# Mutational analysis of a minibinder against a cyanobacterial nucleotidyl transferase domain protein

The surface covered by the binder combines a loop rich in aromatic residues, the helix that follows it, and a strand leading into a second loop, with charged side chains among the nonpolar ones. It belongs to a polymerase nucleotidyl transferase domain-containing protein from Cyanophyceae. The binder, a helical minibinder of 82 residues, meets it mainly through helices 2 and 3.

Target sequence: MGCSTAIRTIQDLQERRDELLAIFAKHGAHSVRIFGSVARGEATDKSDIDFLIDYDRNCTSAWFPGGLINDLESFLNSKVDITTVRGLSPLIAENVFQEAIEL

Starting binder sequence: SFLMEIFREIIEEIFEEYKKLFPPDKEVFEDFLANNFLKRLKKILKRRGEPIDYKKIEEGLAEFYKGEEGKKLFEEIEKELQ

Folding the sequences together gives this model.
């Protein structure tokens, strides 16, 4: 791993793809895509990293995805937001799907 | 406790927003809640000067779901989602 300051590009994430997918899988998440400023090539070192995911619905609490976020933020040393496909607001869904890039 | 009161308020607010955006669907509400709950909780905790402790939040949510107040809240929500 070279300089590990800020995650700003899709390539930064894809260099860590296997490790990231293992973290997502630990929490029952799959079909991982990136959207938002990273996907648009507009991210700065202050930008959140927006992930769009599916997950297995065996969880019964409102806590998901808190544990996933904690692990991702620790691994990436960056702020992370998690969005599930089913609960995505219809007001923004088309734009999110158009810009989303598979990890 | 302090977290229990906040959890209830956040869930109620998210449900009111959900009802404006979606037809009744329990699984969709659960996903909408998951997408929005933590963002709101962090905003409130930051405003109050409280640290963000994911493990404590997770334990508090588990307690909330098992408690009478949590059970009553989700029973009322599920009734509206039928």
């Amino acid at each position: 791993m070279g300089c590990s300051t800020a995650i700003r590009t899709i390539q930064d994430l894809q260099e860590r793809r296997d490790e990231l997918l293992a973290i997502f899988a630990k929490h029952g998440a799959h079909s991982v895509r990136i959207f938002g400023s990273v996907a648009r090539g507009e991210a700065t070192d202050k930008s959140d990293i927006d992930f769009l995911i599916d997950y297995d619905r065996n969880c019964t609490s409102a806590w998901f995805p808190g544990g996933l976020i904690n692990d991702l933020e620790s691994f990436l040393n960056s702020k992370v937001d998690i969005t599930t496909v089913r609960g995505l607001s219809p007001l923004i869904a088309e734009n999110v799907f158009q810009e989303a890039i598979e990890l | 406790s302090f977290l229990m009161e906040i959890f209830r308020e956040i869930i109620e607010e998210i449900f009111e927003e959900y009802k404006k955006l979606f037809p009744p669907d329990k699984e969709v509400f659960e996903d909408f809640l998951a997408n929005n709950f933590l963002k709101r909780l962090k905003k409130i905790l930051k405003r109050r000067g409280e640290p963000i402790d994911y493990k404590k939040i997770e334990e508090g949510l588990a307690e909330f779901y098992k408690g009478e107040e949590g059970k009553k809240l989700f029973e009322e929500i599920e009734k509206e989602l039928q």

All structures, and all judgements of whether a mutation strengthens, weakens or preserves binding, are computed rather than measured. Each design is made from the current lead, initially the starting binder, and compared with it.

Design 1. As a result of Glu58Arg, predicted affinity is neither gained nor lost. Both side chains reach from helix 3 to lie against target Trp63. Tolerance of the charge reversal suggests that this contact uses the aliphatic stem they share. The current lead keeps Glu58.

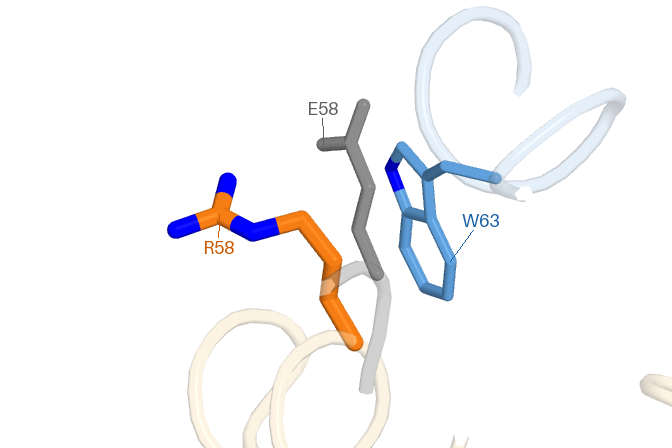
Glu58Arg beside target Trp63, with the old side chain in gray, the new one in orange and the target in blue. In every panel, a dashed line is a polar contact in that particular model; only those that persist from model to model count as bonds in the text.

Design 2. The effect of Asn35Tyr on modelled binding is a reduction. On helix 2, Asn35 fits against target Thr83, Thr84 and Gly87, hydrogen bonding to the Thr84 side chain and the backbones of Thr84 and Gly87. The tyrosine cannot be placed reliably, but its ring is probably too large to reproduce this arrangement. Asn35 stays.

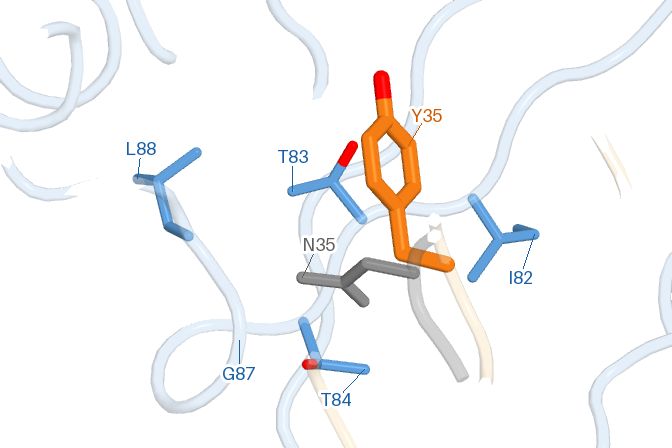
Asn35Tyr with target Thr83, Thr84 and Gly87.

Design 3. The binder is changed by Lys39Leu, and what follows is a predicted impairment. Lys39, on helix 2, touches target Asp81, whereas leucine finds no lasting partner. The binder shifts: its Leu33, Ala34 and Phe37 replace Leu38 against target Trp63, its Asp31 stops resting on target Tyr55, and its Lys42 loses a salt bridge to target Glu73. A positive charge near Asp81 may help to position the helix, and Lys39 is retained.

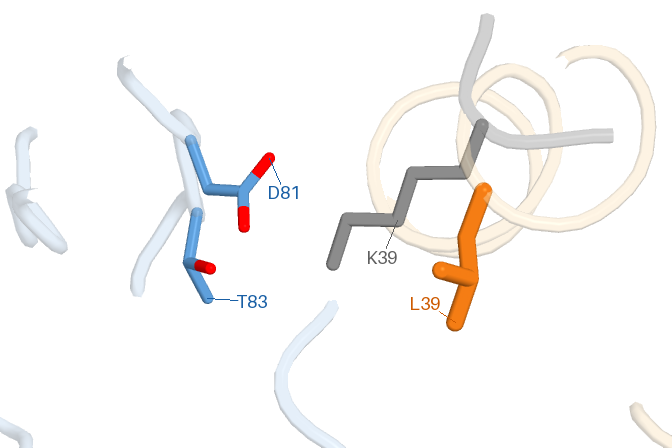
Lys39Leu with target Asp81 and Thr83.

Design 4. In brief, Ile57Tyr is expected to leave binding unchanged. Either residue on helix 3 contacts target Trp63, so there appears to be room for a ring here but no reward for it. The mutation is not carried forward.

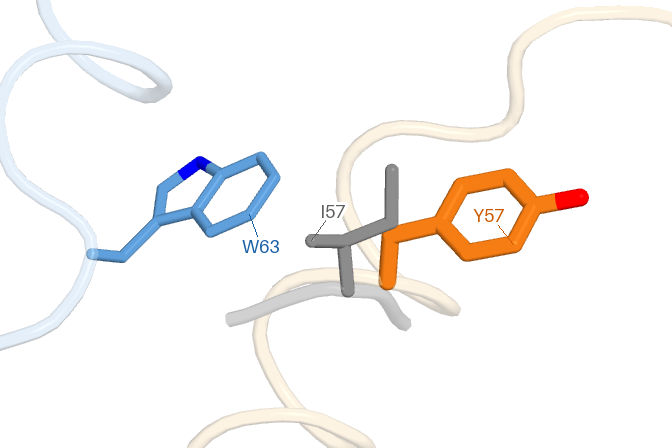
Ile57Tyr beside target Trp63.

Design 5. With Tyr54Phe, computed affinity remains about the same. Tyr54, on helix 3, touches target Trp63 and Asn70 and hydrogen bonds to Glu73. Phenylalanine gives up that bond and adds target Ile69, while binder Leu38 parts from Trp63. The gains and losses may cancel, and the current lead stands.

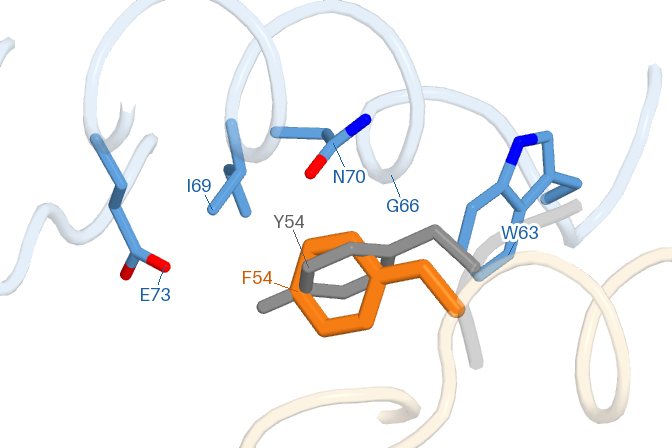
Tyr54Phe with target Trp63, Ile69, Asn70 and Glu73.

Design 6. The predicted effect of Leu61Tyr, judged against the current lead, is an improvement. This helix 3 position meets target Trp63 before and after, and binder Tyr54 loses its own contact with that residue, so the contacts alone do not explain the gain. A broad ring may suit the aromatic loop better than a branched chain does. This design becomes the current lead.

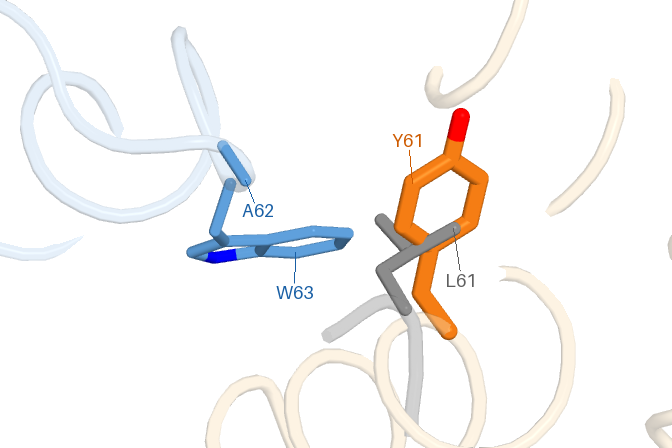
Leu61Tyr with target Ala62 and Trp63.

Design 7. Introducing Glu58Tyr impairs modelled binding. Glutamate lies against target Trp63, but tyrosine keeps no consistent contact with the target, and binder Leu38 also loses Trp63. The ring seems to disturb its neighbours without contributing anything itself, and it is not kept.

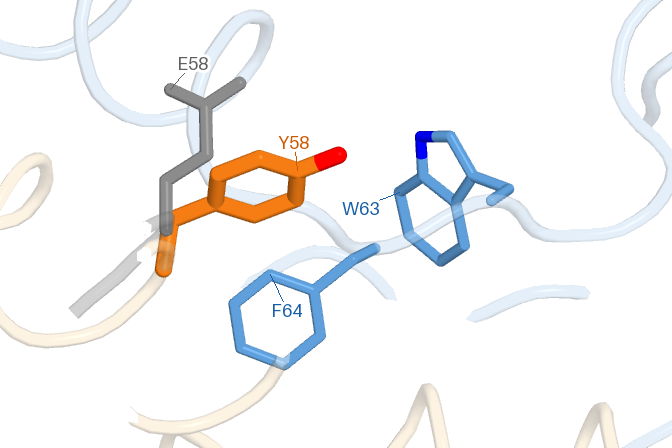
Glu58Tyr with target Trp63 and Phe64.

Design 8. For Glu58Phe, the expectation is weaker binding. Phenylalanine retains target Trp63 and extends to Gly66 and Gly67, so wider contact is no guarantee of a better design. Since arginine is tolerated and neither ring is, position 58 may prefer a flexible, polar residue, although the arginine design lacks Tyr61. Glu58 remains.

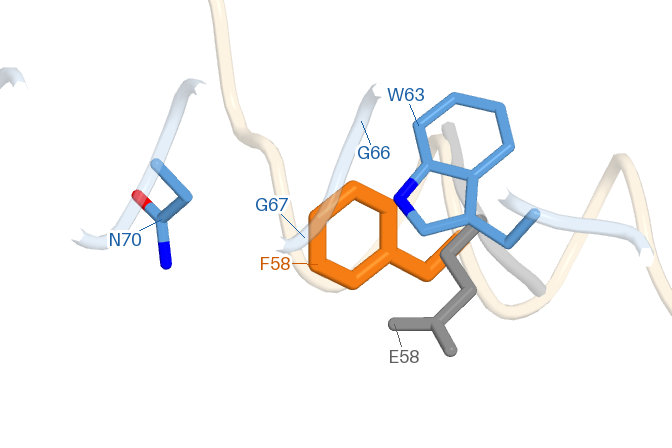
Glu58Phe with target Trp63, Gly66 and Gly67.

Design 9. As a result of Met4Leu, predicted affinity neither rises nor falls. Neither residue at this helix 1 position engages the target persistently, which is consistent with a neutral exchange of similar nonpolar side chains. The current lead is unchanged.

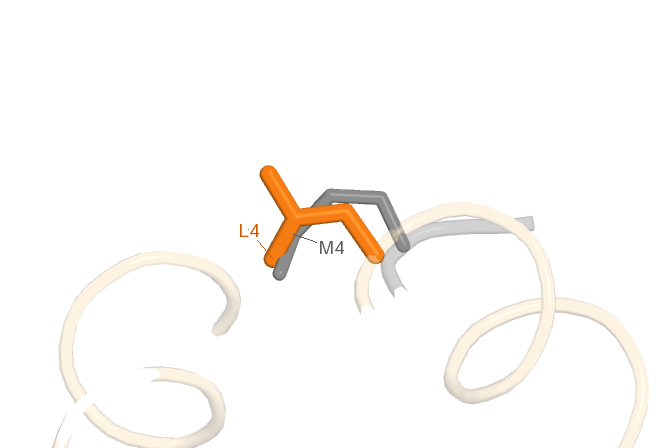
Met4Leu, with no target residue near enough to be drawn.

Design 10. The effect of Leu38Ala on computed binding is a large reduction. Leu38 projects from helix 2 onto target Trp63, whereas alanine only grazes target Ile69. Binder Phe37 picks up Trp63, and binder Tyr54 no longer rests against target Glu73. The truncation probably leaves a hydrophobic space unfilled, and it is discarded.

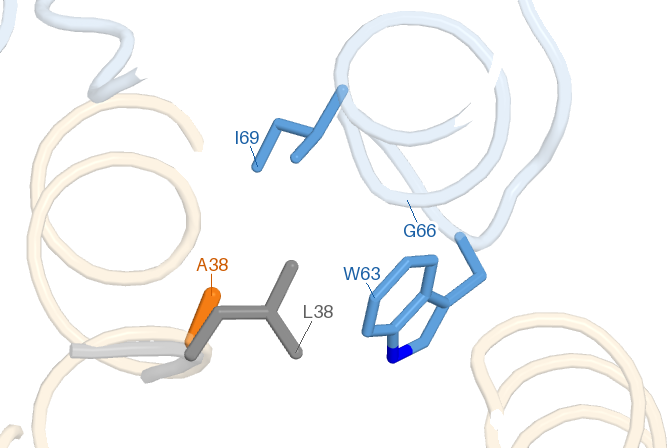
Leu38Ala with target Trp63, Gly66 and Ile69.

Design 11. The binder is changed by Leu38Met, and a predicted enhancement follows. Methionine touches target Ile69 as well as Trp63. Binder Tyr61 gains target Ala62, although Tyr54 again loses its packing against target Glu73. Taken with the alanine result, this suggests that position 38 rewards nonpolar reach. Met38 joins Tyr61 in the current lead.

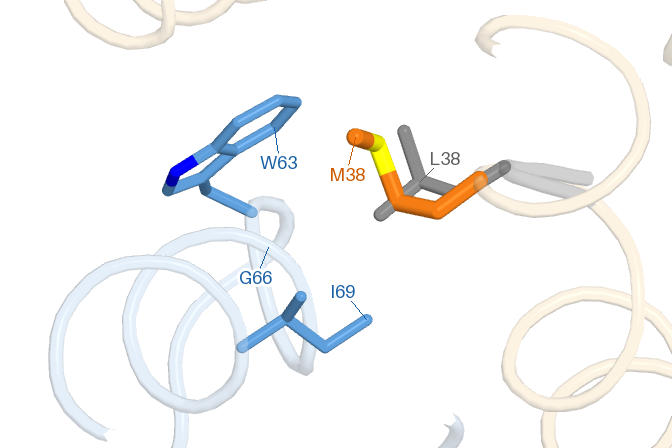
Leu38Met with target Trp63, Gly66 and Ile69.

Design 12. In brief, the reversion Tyr61Leu is expected to make binding much worse. Leucine keeps target Trp63 but not Ala62, and binder Met38 loses Trp63. A new backbone hydrogen bond between binder Glu27 and target Arg57 apparently does not compensate. Tyrosine thus outperforms leucine in both backgrounds, perhaps by covering more of the loop, and is retained.

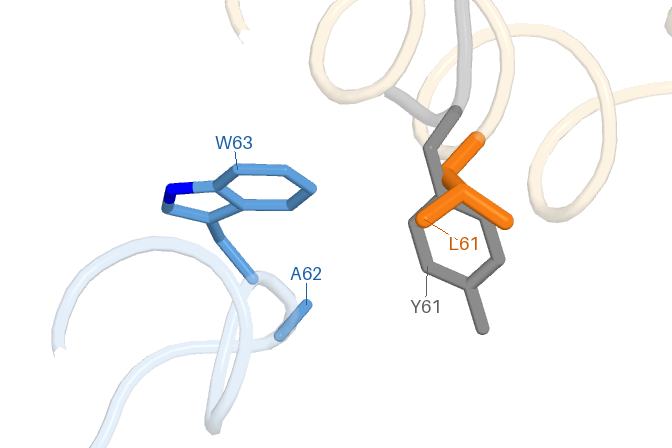
Tyr61Leu with target Ala62 and Trp63.

Design 13. As a result of Ala34Ile, predicted affinity is gained. Alanine, on helix 2, only brushes target Phe64 and Pro65, while isoleucine settles among Tyr55, Trp63, Pro65 and Thr84, seemingly filling a hollow between loop and strand. Binder Asp31 gains packing against target Thr84, binder Phe37 meets Phe64, and binder Glu27 forms a backbone hydrogen bond with target Arg57. Although binder Met38, Ile57 and Glu58 lose Trp63, this design becomes the current lead.

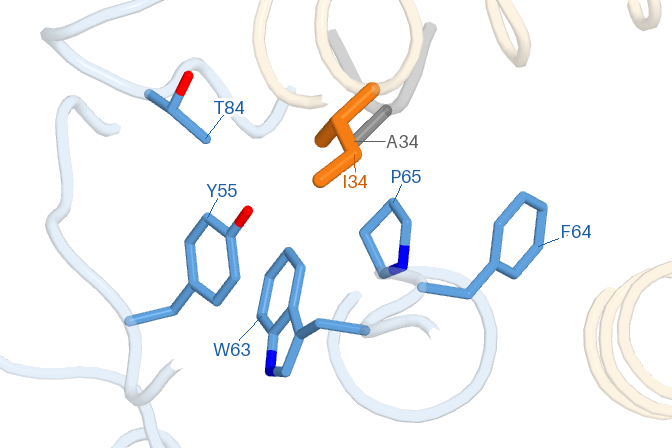
Ala34Ile with target Tyr55, Trp63, Phe64, Pro65 and Thr84.

Design 14. The modelled effect of Asp31Gln is a reduction in binding. Asp31, on helix 2, forms a salt bridge with target Arg57 and hydrogen bonds to Tyr55 and Thr84. Glutamine keeps the Thr84 bond and adds one to the backbone of target Arg86, but forfeits the salt bridge and the Tyr55 bond. Binder Glu27 also loses contacts with both arginines. The negative charge probably matters beside this basic patch, and Asp31 stays.

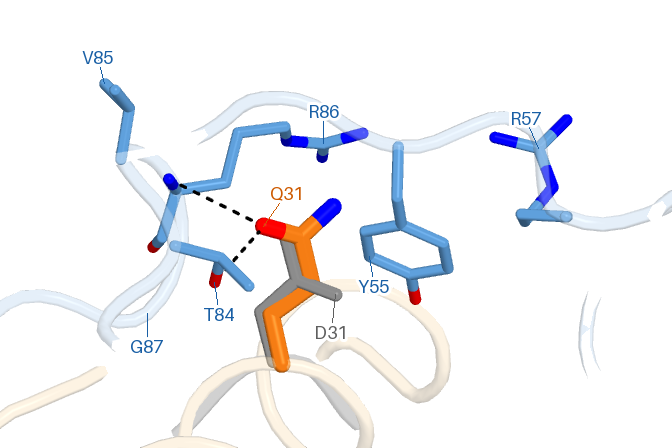
Asp31Gln with target Tyr55, Arg57, Thr84 and Arg86.

Design 15. Introducing Tyr54Leu impairs computed binding. Tyrosine spans target Ile69, Asn70 and Glu73, hydrogen bonding to the last, whereas leucine reaches only Asn70. Among other rearrangements, binder Ile34 trades target Trp63 and Thr84 for Phe64, and binder Met38 and Ile57 regain Trp63. Because phenylalanine is tolerated in the starting binder, the ring probably matters more than the hydroxyl. Tyr54 is kept.

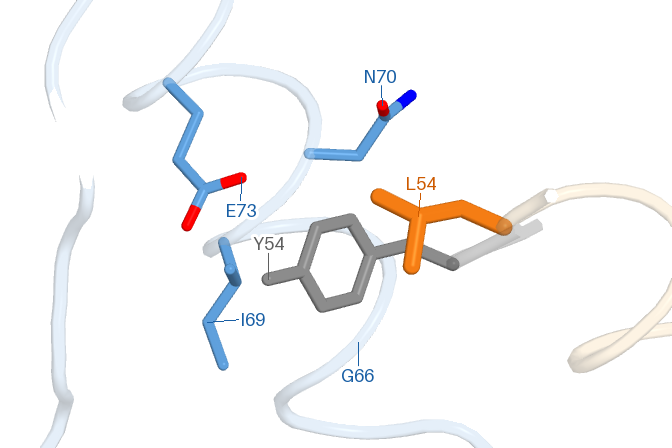
Tyr54Leu with target Ile69, Asn70 and Glu73.

Design 16. For Ile34Val, the prediction is weaker binding. Valine, shorter by one carbon, still meets target Trp63 and Pro65 but misses Tyr55 and Thr84. Isoleucine's advantage therefore seems to lie in bridging both sides of the hollow, and the current lead keeps it.

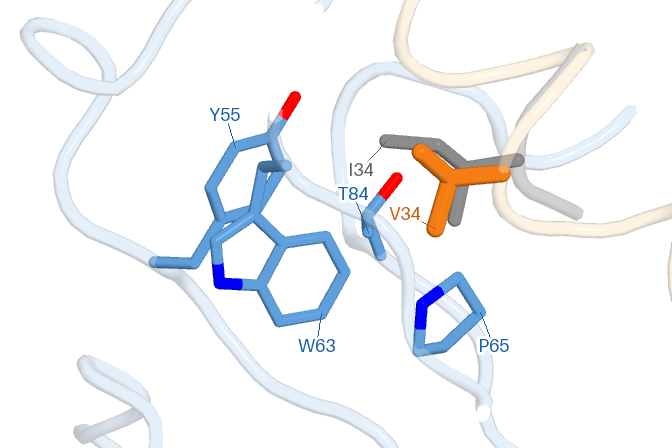
Ile34Val with target Tyr55, Trp63, Pro65 and Thr84.

The best overall is design 13, which carries Ala34Ile, Leu38Met and Leu61Tyr. It is predicted to bind far better than the starting binder, and its interface is modelled with confidence.

Final binder sequence: SFLMEIFREIIEEIFEEYKKLFPPDKEVFEDFLINNFMKRLKKILKRRGEPIDYKKIEEGYAEFYKGEEGKKLFEEIEKELQ

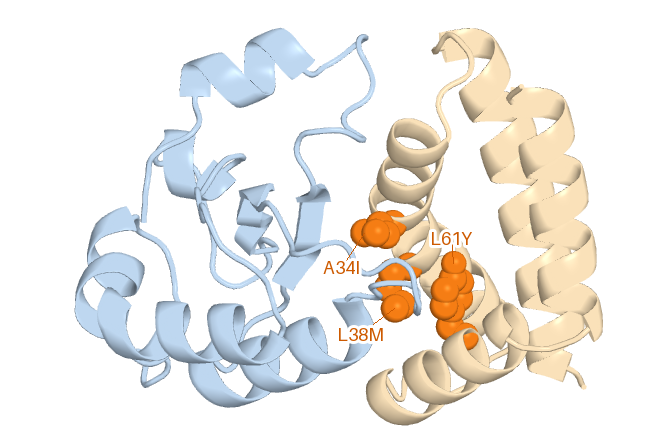
The final complex, with the target in pale blue, the binder in pale orange and the side chains that differ from the start as orange spheres.

The predictions favor a binder that fits substantial hydrophobic side chains around the target's aromatic loop: isoleucine at position 34, methionine at 38 and tyrosine at 61. In the final model, target Trp63 meets Ile34, while target Phe64 is the partner of binder Phe37, Met38, Ile57, Glu58 and Tyr61, so the loop is best regarded as a single surface. An aromatic ring at binder position 54 covers the adjoining target helix. Binder Leu21 and Phe22 cover target Pro90, but their contribution is untested.

On the polar side, the predictions favor aspartate at binder position 31, facing target Arg57, and asparagine at 35, where it can bond to the target backbone. Lysine is preferred to leucine at 39, although it has no regular target contact in the final model. The changes to avoid are smaller side chains at 34 and 38, leucine in place of the rings at 54 and 61, loss of the charge at 31, and aromatic bulk at 35 or 58.